A nanobody against a Fundidesulfovibrio VOC domain-containing protein

Target, the VOC domain-containing protein (possibly one domain of it): MSAVSLTPNLMVENVHRAAAFWCGLLGFTFRMGVDSARGFHQALDPGADLVYAQFVSGSCEVMVQRRDSLGGELPLLAGRPTGGAFTLYLQVDDLEALHARLKDAVTTVKGPETAFYGMREWYVTDPDGTVVCLAQPAGA

Starting nanobody: DVQLQASGGGSVQAGGSLRLSCVASQNLDYFLGEGWYRQVPGSQRERVALIYGRNPDYAGSVEGRFTISRDNAKNSIYLQMNNLKPEDSAVYYCRAIYVKSYWGQGTQVTVSS

Modelled complex:
């Protein structure tokens, strides 16, 4: 096998709201977006009708795509609820600081707690119901 | 960029009602949250009502008297203020939470005894 990279593309109802979560709360950087007229954006413009965006943090990347755009390309997905039946496991460099800052701003699904395999884990949802596990080695 | 325009302030006698409005330059579905804050001269701005990913959270001093609401078709955030008291007199600021917070310019509420 020769896979080069793997990047989730999350169906969202609003790309700007997703940017507020991934960039505003989680500190990712907006790398680029595409508007409904296939225009390319290298900076987050609140005036743009974005259908797609890329968010990056170090080597981590998340893509989001608005339901009408993604469902138009892949009709199988058009009627599915956002959020899916998966989790995103995101290791962070200071989980306790992140929790202190965000605990009143996001919906907690579970934790923070230490798993038997030695990871401190906090499960939250993004605005579209995607479950994100913010994690760090215990004792770190 | 995101702009917010607050209005609806004025003078009212104690026990009266006012409705504040805040019009955003963007659809409200862009935001993680919206709210109202107030400030008296010489004090820090304090939270009155906030929706931030959950049910509305109200300051204890206004709970049961004030109601925050929104109208996406008009890009508008509202604060219904009932049974107003002199201590409610302040400049009221709306807030929208996007990748950072944006604030309205403020609208004065004056409640006379």
């Amino acid at each position: 096998m020769s896979a080069v990279s793997l990047t989730p593309n999350l169906m969202v109802e609003n790309v700007h709201r997703a940017a507020a979560f991934w960039c505003g709360l989680l500190g990712f950087t907006f790398r680029m977006g595409v508007d409904s007229a296939r225009g390319f954006h290298q900076a987050l413009d609140p005036g743009a009708d974005l259908v797609y965006a890329q968010f990056v943090s170090g080597s981590c990347e998340v893509m989001v795509q608005r339901r009408d755009s993604l469902g138009g390309e892949l009709p199988l997905l058009a009627g599915r609820p956002t959020g899916g039946a998966f989790t995103l496991y995101l290791q962070v460099d200071d989980l306790e600081a992140l929790h202190a800052r965000l605990k009143d701003a996001v919906t907690t699904v579970k934790g923070p707690e230490t798993a038997f395999y030695g990871m401190r884990e906090w499960y939250v949802t993004d605005p579209d119901g995607t479950v994100v596990c913010l994690a760090q080695p215990a004792g770190a | 960029d995101v702009q917010l325009q607050a209005s609806g302030g004025g003078s009212v006698q104690a026990g009266g009602s006012l409705r504040l409005s805040c019009v955003a330059s963007q659809n409200l579905d862009y935001f993680l949250g919206e709210g109202w804050y107030r400030q008296v001269p010489g004090s820090q701005r304090e939270r009155v009502a906030l929706i931030y990913g959950r049910n509305p959270d109200y300051a204890g001093s206004v709970e049961g008297r004030f109601t925050i609401s929104r109208d996406n078709a008009k890009n508008s955030i509202y604060l219904q203020m009932n049974n107003l008291k002199p201590e409610d007199s302040a400049v009221y600021y709306c807030r929208a939470i996007y990748v950072k917070s944006y604030w309205g310019q403020g609208t004065q509420v004056t409640v006379s005894s």

The site was largely helical. Binder Leu32 in CDR1 sat on a hydrophobic patch of target Ala20, Phe21, Leu25 and Pro127. To one side, binder Tyr30 and Tyr98 met target His16 and Pro46; to the other, binder Tyr52 reached target Ala105. Numbering is sequential along each chain, without an antibody scheme. Every verdict on binding, like every structure, came from prediction rather than measurement. Each variant was built on the best design so far, the baseline.

1. p.Tyr52Leu in CDR2 ranked about level with the start, which remained the baseline. Leucine rested on target Ala105 as tyrosine had, suggesting that the ring and hydroxyl added little in this pose.

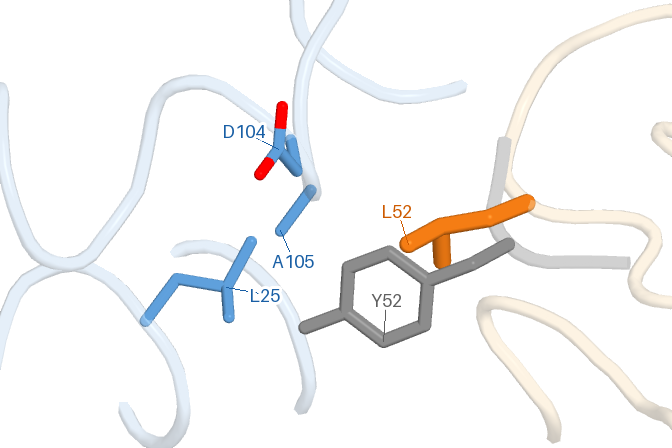
p.Tyr52Leu, with the old side chain gray, the new one orange, and target Leu25, Asp104 and Ala105 blue. Dashes in these pictures mark polar contacts in a single prediction; some don't hold up in repeat predictions, and the text doesn't count them.

2. p.Tyr30Arg + p.Val99Leu ranked higher and became the baseline. In CDR1, Arg30 kept target His16 and Pro46 but left Asn14; in CDR3, Leu99 kept target Leu44 but left Ala19. The nanobody shifted, and its Tyr52 moved from target Ala105 to Val106, Thr107, Thr125 and Asp126. The backbone of binder Asp29 now hydrogen-bonded to target Asn14, and framework Tyr37 and Arg47 to the target backbone at Asp104 and Val106. The new seating may explain the gain, though neither substitution can be credited alone.

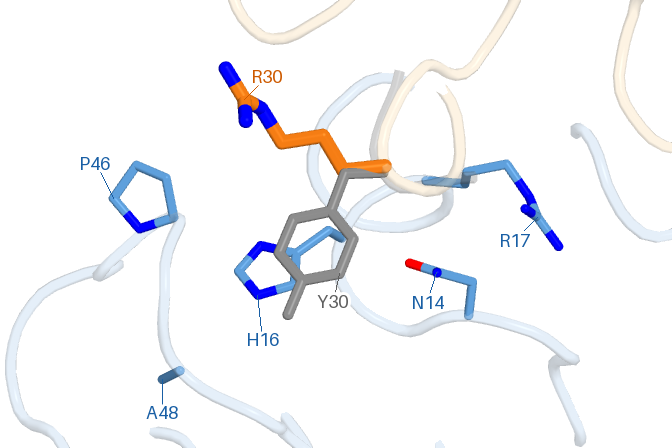
p.Tyr30Arg beside target Asn14, His16, Arg17 and Pro46.

3. p.Tyr98Lys + p.Leu99Tyr in CDR3 ranked far lower. Binder Tyr98 had hydrogen-bonded to target His16 and lain against His16, Ala20 and Pro46, an arrangement that flexible, charged lysine would probably imitate poorly. The variant could not be placed reliably, so its contacts were unknown.

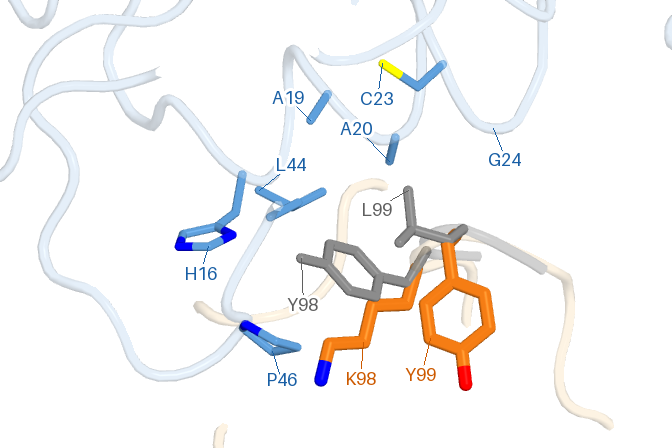
p.Tyr98Lys + p.Leu99Tyr laid onto the baseline pose, near target His16, Leu44 and Pro46.

4. With p.Ile97Val in CDR3, the design ranked far lower. Isoleucine had rested on target Ala105, whereas valine, a carbon shorter, only grazed target Ala20 and Leu25. Binder Arg47 also replaced Arg95 in bonding to the target Asp104 backbone. Isoleucine's reach seemed to matter.

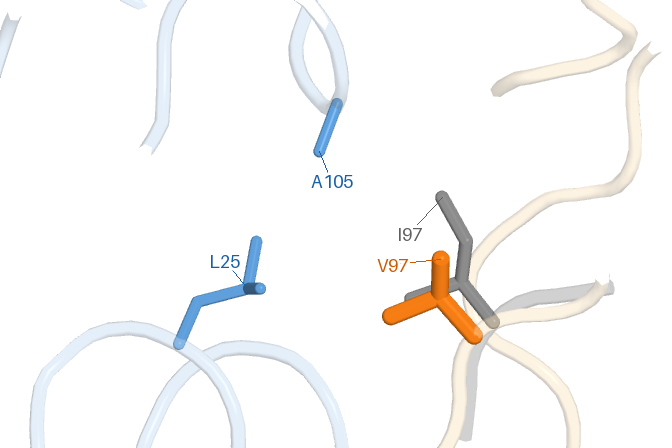
p.Ile97Val with target Leu25 and Ala105.

5. p.Phe31Ala in CDR1 ranked lower. Either side chain merely brushed target Arg17, yet binder Asp29 lost its bond to target Asn14, and binder Tyr98 came off target His16. The ring may have supported the binding loops indirectly.

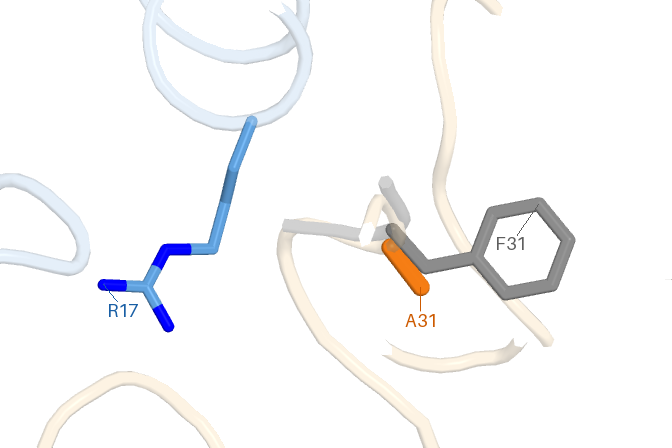
p.Phe31Ala beside target Arg17.

6. The pair p.Leu32Tyr + p.Arg54Gly ranked lower. Tyr32 stayed on the hydrophobic patch but lost target Ala20, and glycine removed CDR2's glancing contact from position 54 to target Pro127. Binder Tyr52 and Arg95 also left target Asp126 and Asp104, respectively. A bulky ring, a looser CDR2 or both could have been responsible.

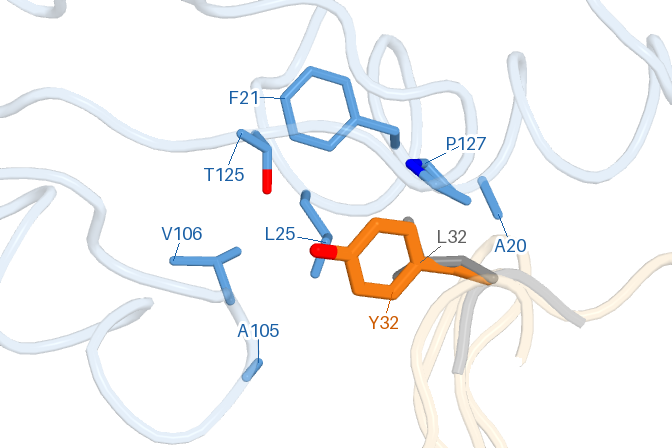
p.Leu32Tyr among target Ala20, Phe21, Leu25 and Pro127.

7. p.Leu32Phe + p.Tyr52Asp ranked below the baseline. Phe32 traded target Ala20 for Val106. Asp52 hydrogen-bonded to target Thr107 but gave up tyrosine's broad packing and its bond to the target Thr125 backbone, while binder Ile97 left target Ala105. New hydrogen bonds from binder Phe31 and Arg47 apparently did not compensate.

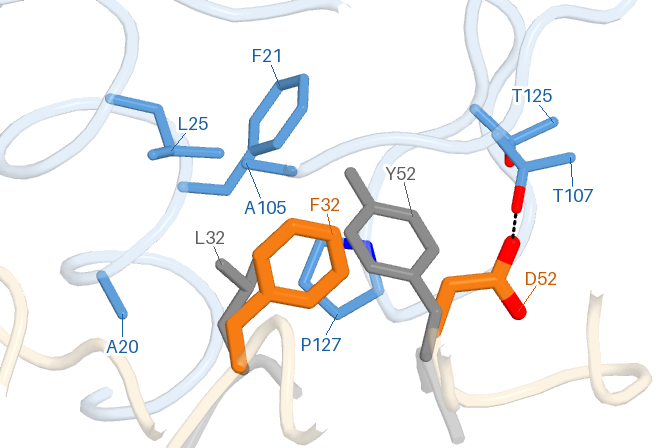
p.Leu32Phe + p.Tyr52Asp with target Ala20, Phe21, Thr107 and Thr125.

8. p.Ile97Ser ranked lower. Small, polar serine lost target Ala105 and scarcely reached Ala20, and binder Arg95 lost its bond to target Asp104. This again suggested a need for isoleucine's packing, although the contacts did not explain why serine cost less than valine.

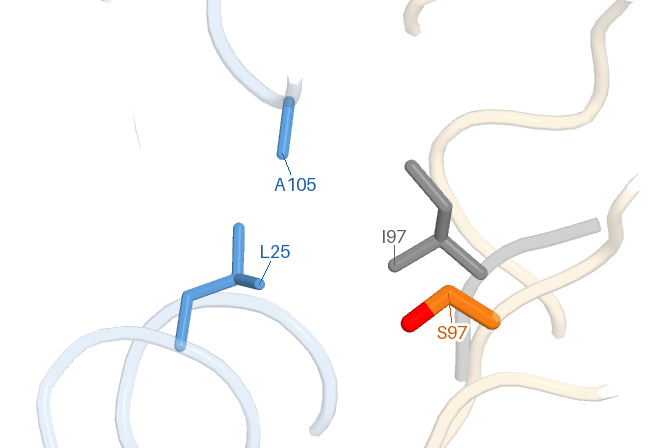
p.Ile97Ser near target Leu25 and Ala105.

9. Combining p.Arg30Leu + p.Tyr52Phe gave a far lower rank. The substitutions removed a charge beside target His16 and a hydroxyl from the residue that had bonded to target Thr125. With no dependable pose, the cause remained open.

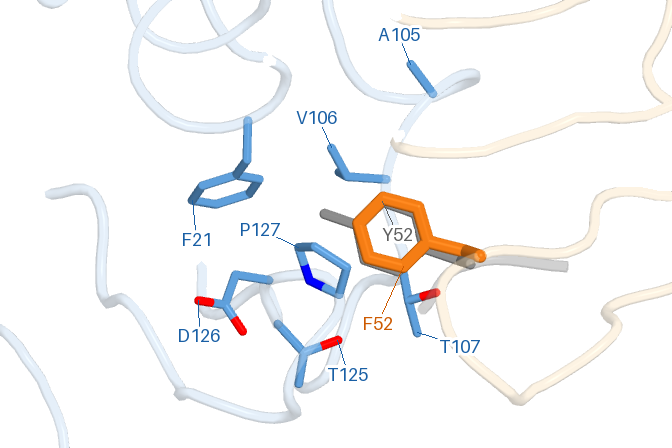
p.Tyr52Phe with target Val106, Thr107, Thr125 and Asp126.

10. p.Arg30Asn ranked higher and was carried forward. Asn30 kept target His16, released Pro46 and hydrogen-bonded to target Asn14, taking over from the binder's Asp29 backbone. A short amide seemed well matched to this polar edge. Binder Arg47 replaced Arg95 at target Asp104, so losing that Arg95 bond probably did not by itself explain the earlier setbacks.

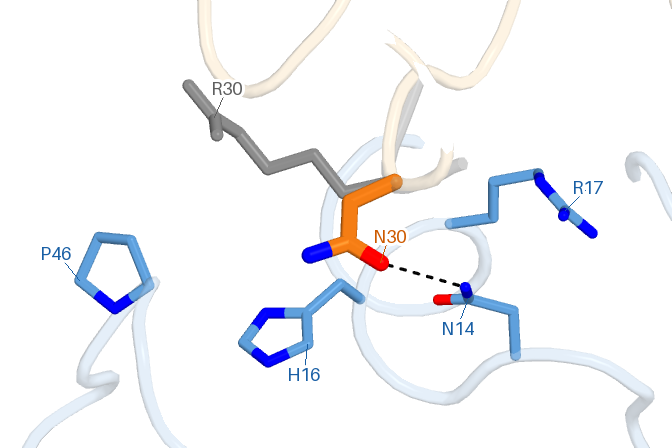
p.Arg30Asn beside target Asn14, His16 and Pro46.

11. p.Tyr52Phe + p.Ser101Asp ranked far lower. Phe52 lacked the bond to the target Thr125 backbone and settled on target Leu25, Ala105 and Val106. Binder Tyr37 and Arg47 lost their bonds to target Asp104. The hydroxyl may have held this side in register, but the added CDR3 charge could also have mattered, although position 101 made no lasting contact in either form.

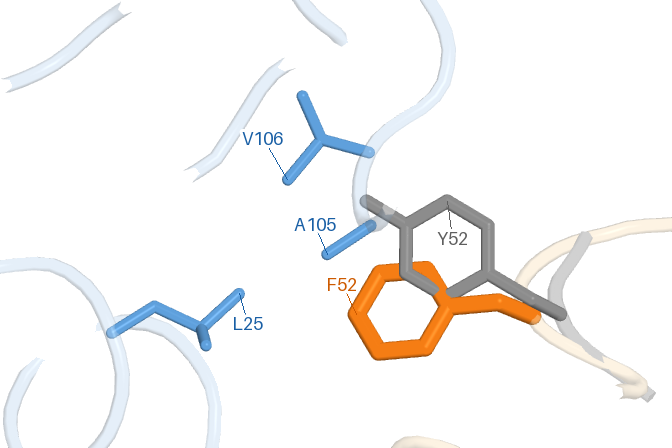
p.Tyr52Phe, with the old binder laid onto the new pose, near target Leu25, Ala105 and Val106.

12. For p.Leu32Glu + p.Tyr52Gln, the rank was far lower. Glu32 touched the same patch as leucine, but placed a carboxylate against nonpolar groups, presumably at a cost in lost hydration. Gln52 hydrogen-bonded to target Thr107 and Thr125 and touched Pro127, without reproducing the ring's packing.

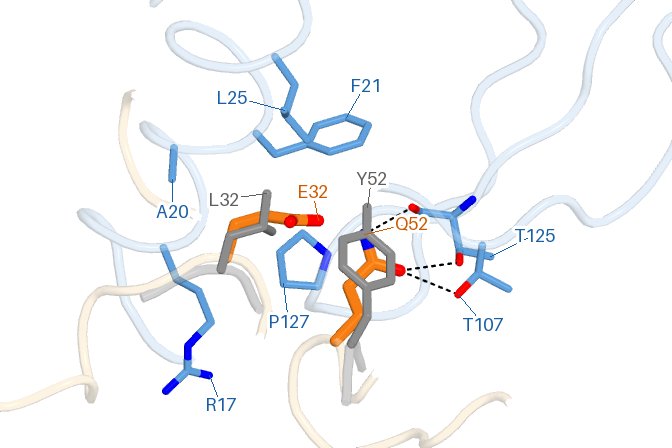
p.Leu32Glu + p.Tyr52Gln among target Phe21, Leu25, Thr107 and Thr125.

13. p.Phe31Tyr + p.Gly33Ser in CDR1 ranked higher, giving a new baseline. Tyr31 still only skimmed target Arg17, and Ser33, like glycine, had no persistent contact. Elsewhere, binder Tyr37 packed against target Asp104 and binder Asp57 bonded to target Thr107, while binder Arg47, Leu50 and Tyr98 let go of target Asp104, Ala105 and Ala20, respectively. The benefit was probably indirect, perhaps through loop shape, and could not be assigned to either substitution.

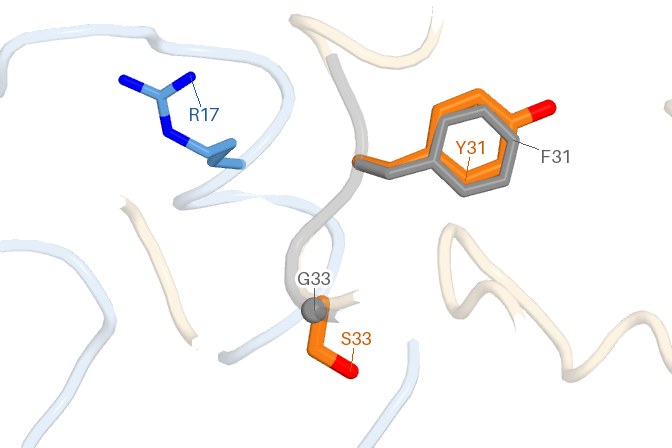
p.Phe31Tyr + p.Gly33Ser near target Arg17.

14. p.Asn30Asp + p.Leu32Ile ranked far below the baseline. Asp30 preserved asparagine's contacts and added a backbone bond to target Arg17. Ile32, which branches nearer the backbone than leucine, lost target Leu25, and binder Tyr98 left target Pro46. Poorer filling of the patch and the new charge were both plausible causes.

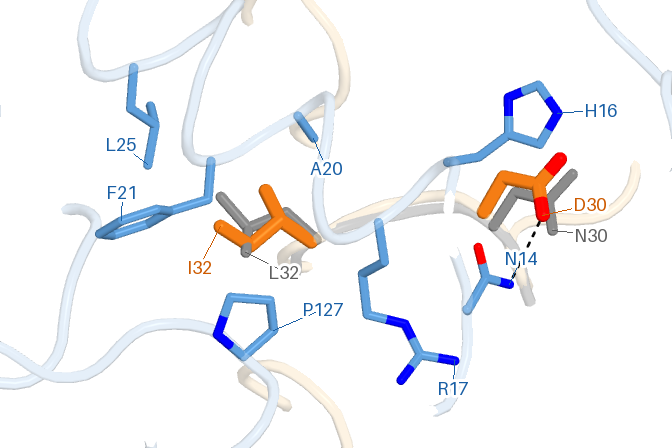
p.Asn30Asp + p.Leu32Ile with target Asn14, Arg17, Phe21 and Leu25.

15. With p.Arg54Asp + p.Ile97Val, the design ranked far lower. Asp54 turned a like-charge approach to target Arg17 into a salt bridge, though binder Arg70 now neared that arginine. Val97 lost target Ala105, and binder Asp57 lost target Thr107. Valine had been costly alone and was the likelier culprit; the salt bridge's own value remained unknown.

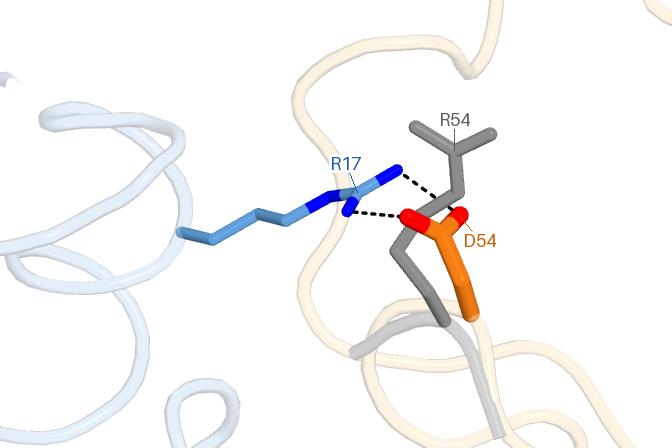
p.Arg54Asp beside target Arg17.

16. p.Asp29Trp in CDR1 left the rank essentially unchanged and was not kept. Both residues bonded to target Arg17 through their backbone, which probably explained the tolerance for such different side chains.

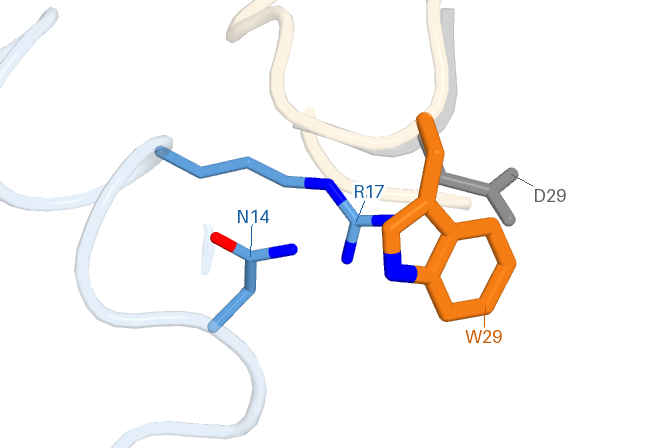
p.Asp29Trp near target Asn14 and Arg17.

17. p.Leu32Phe + p.Ile97Leu ranked far lower. Phe32 retained the patch and added target Val106, while Leu97 lay on target Leu25 instead of Ala105. Binder Arg70 again approached target Arg17. Both positions stayed hydrophobic, suggesting that shape mattered as well.

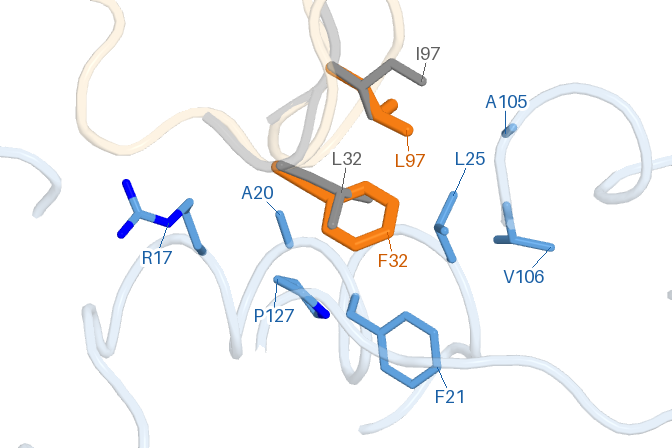
p.Leu32Phe + p.Ile97Leu among target Phe21, Leu25, Ala105 and Val106.

18. p.Asp29Glu + p.Tyr98Ser ranked lower. Glu29 kept the backbone bond to target Arg17. Ser98 lost the hydrogen bond to target His16 and the packing against His16 and Pro46, leaving a faint touch on Ala20. Since binder position 29 had tolerated tryptophan, losing the tyrosine was the likelier cause.

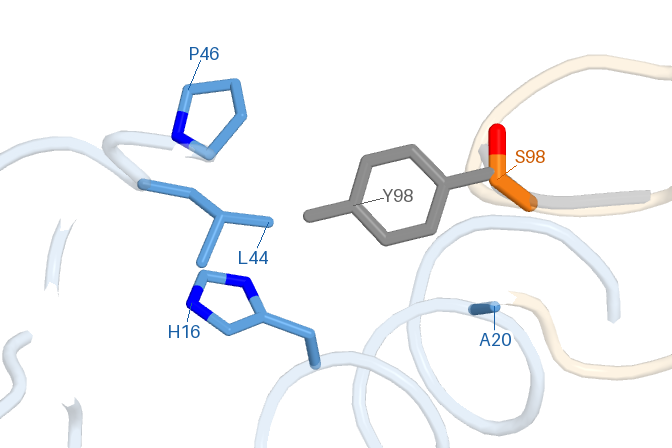
p.Tyr98Ser with target His16, Ala20 and Pro46.

The best design was variant 13, carrying p.Tyr30Asn + p.Phe31Tyr + p.Gly33Ser + p.Val99Leu relative to the start. It ranked far higher than the starting nanobody, and its interface was predicted with confidence.

Final sequence: DVQLQASGGGSVQAGGSLRLSCVASQNLDNYLSEGWYRQVPGSQRERVALIYGRNPDYAGSVEGRFTISRDNAKNSIYLQMNNLKPEDSAVYYCRAIYLKSYWGQGTQVTVSS

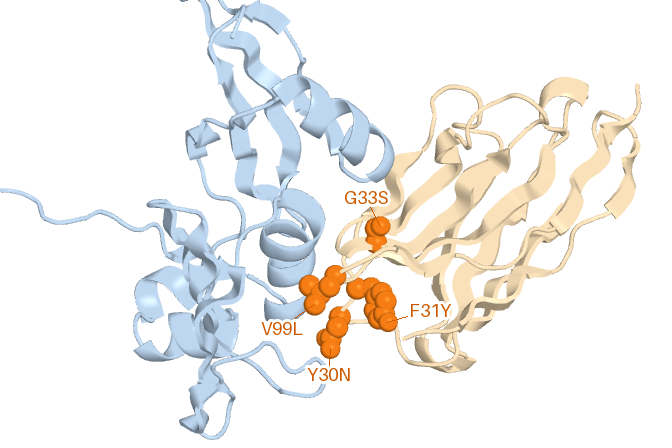
The final complex, with the target pale blue, the binder pale orange and the side chains that differ from the start as orange spheres.

For this target, the predictions favored closely fitted aliphatic side chains at the center: binder Leu32 on target Ala20, Phe21, Leu25 and Pro127, and binder Ile97 on target Ala105. Tyrosines suited the flanks, where they could both pack and hydrogen-bond, with binder Tyr52 at target Thr125 and binder Tyr98 at target His16. At the edge, the preferred binder had a short neutral amide at 30 facing target Asn14, an aromatic residue at 31, and Leu99 against target Leu44. Binder Tyr37, Arg47 and Asp57 added hydrogen bonds along target Asp104 to Thr107, while binder position 29 appeared to need mainly its backbone.

The predictions argued most directly against shrinking binder residues 31 or 97. Every variant replacing binder Leu32 or Tyr98, or Tyr52 after the pose shifted, also ranked lower, though always with another substitution present. Trading their packing for extra polar contacts or bulk was not favored.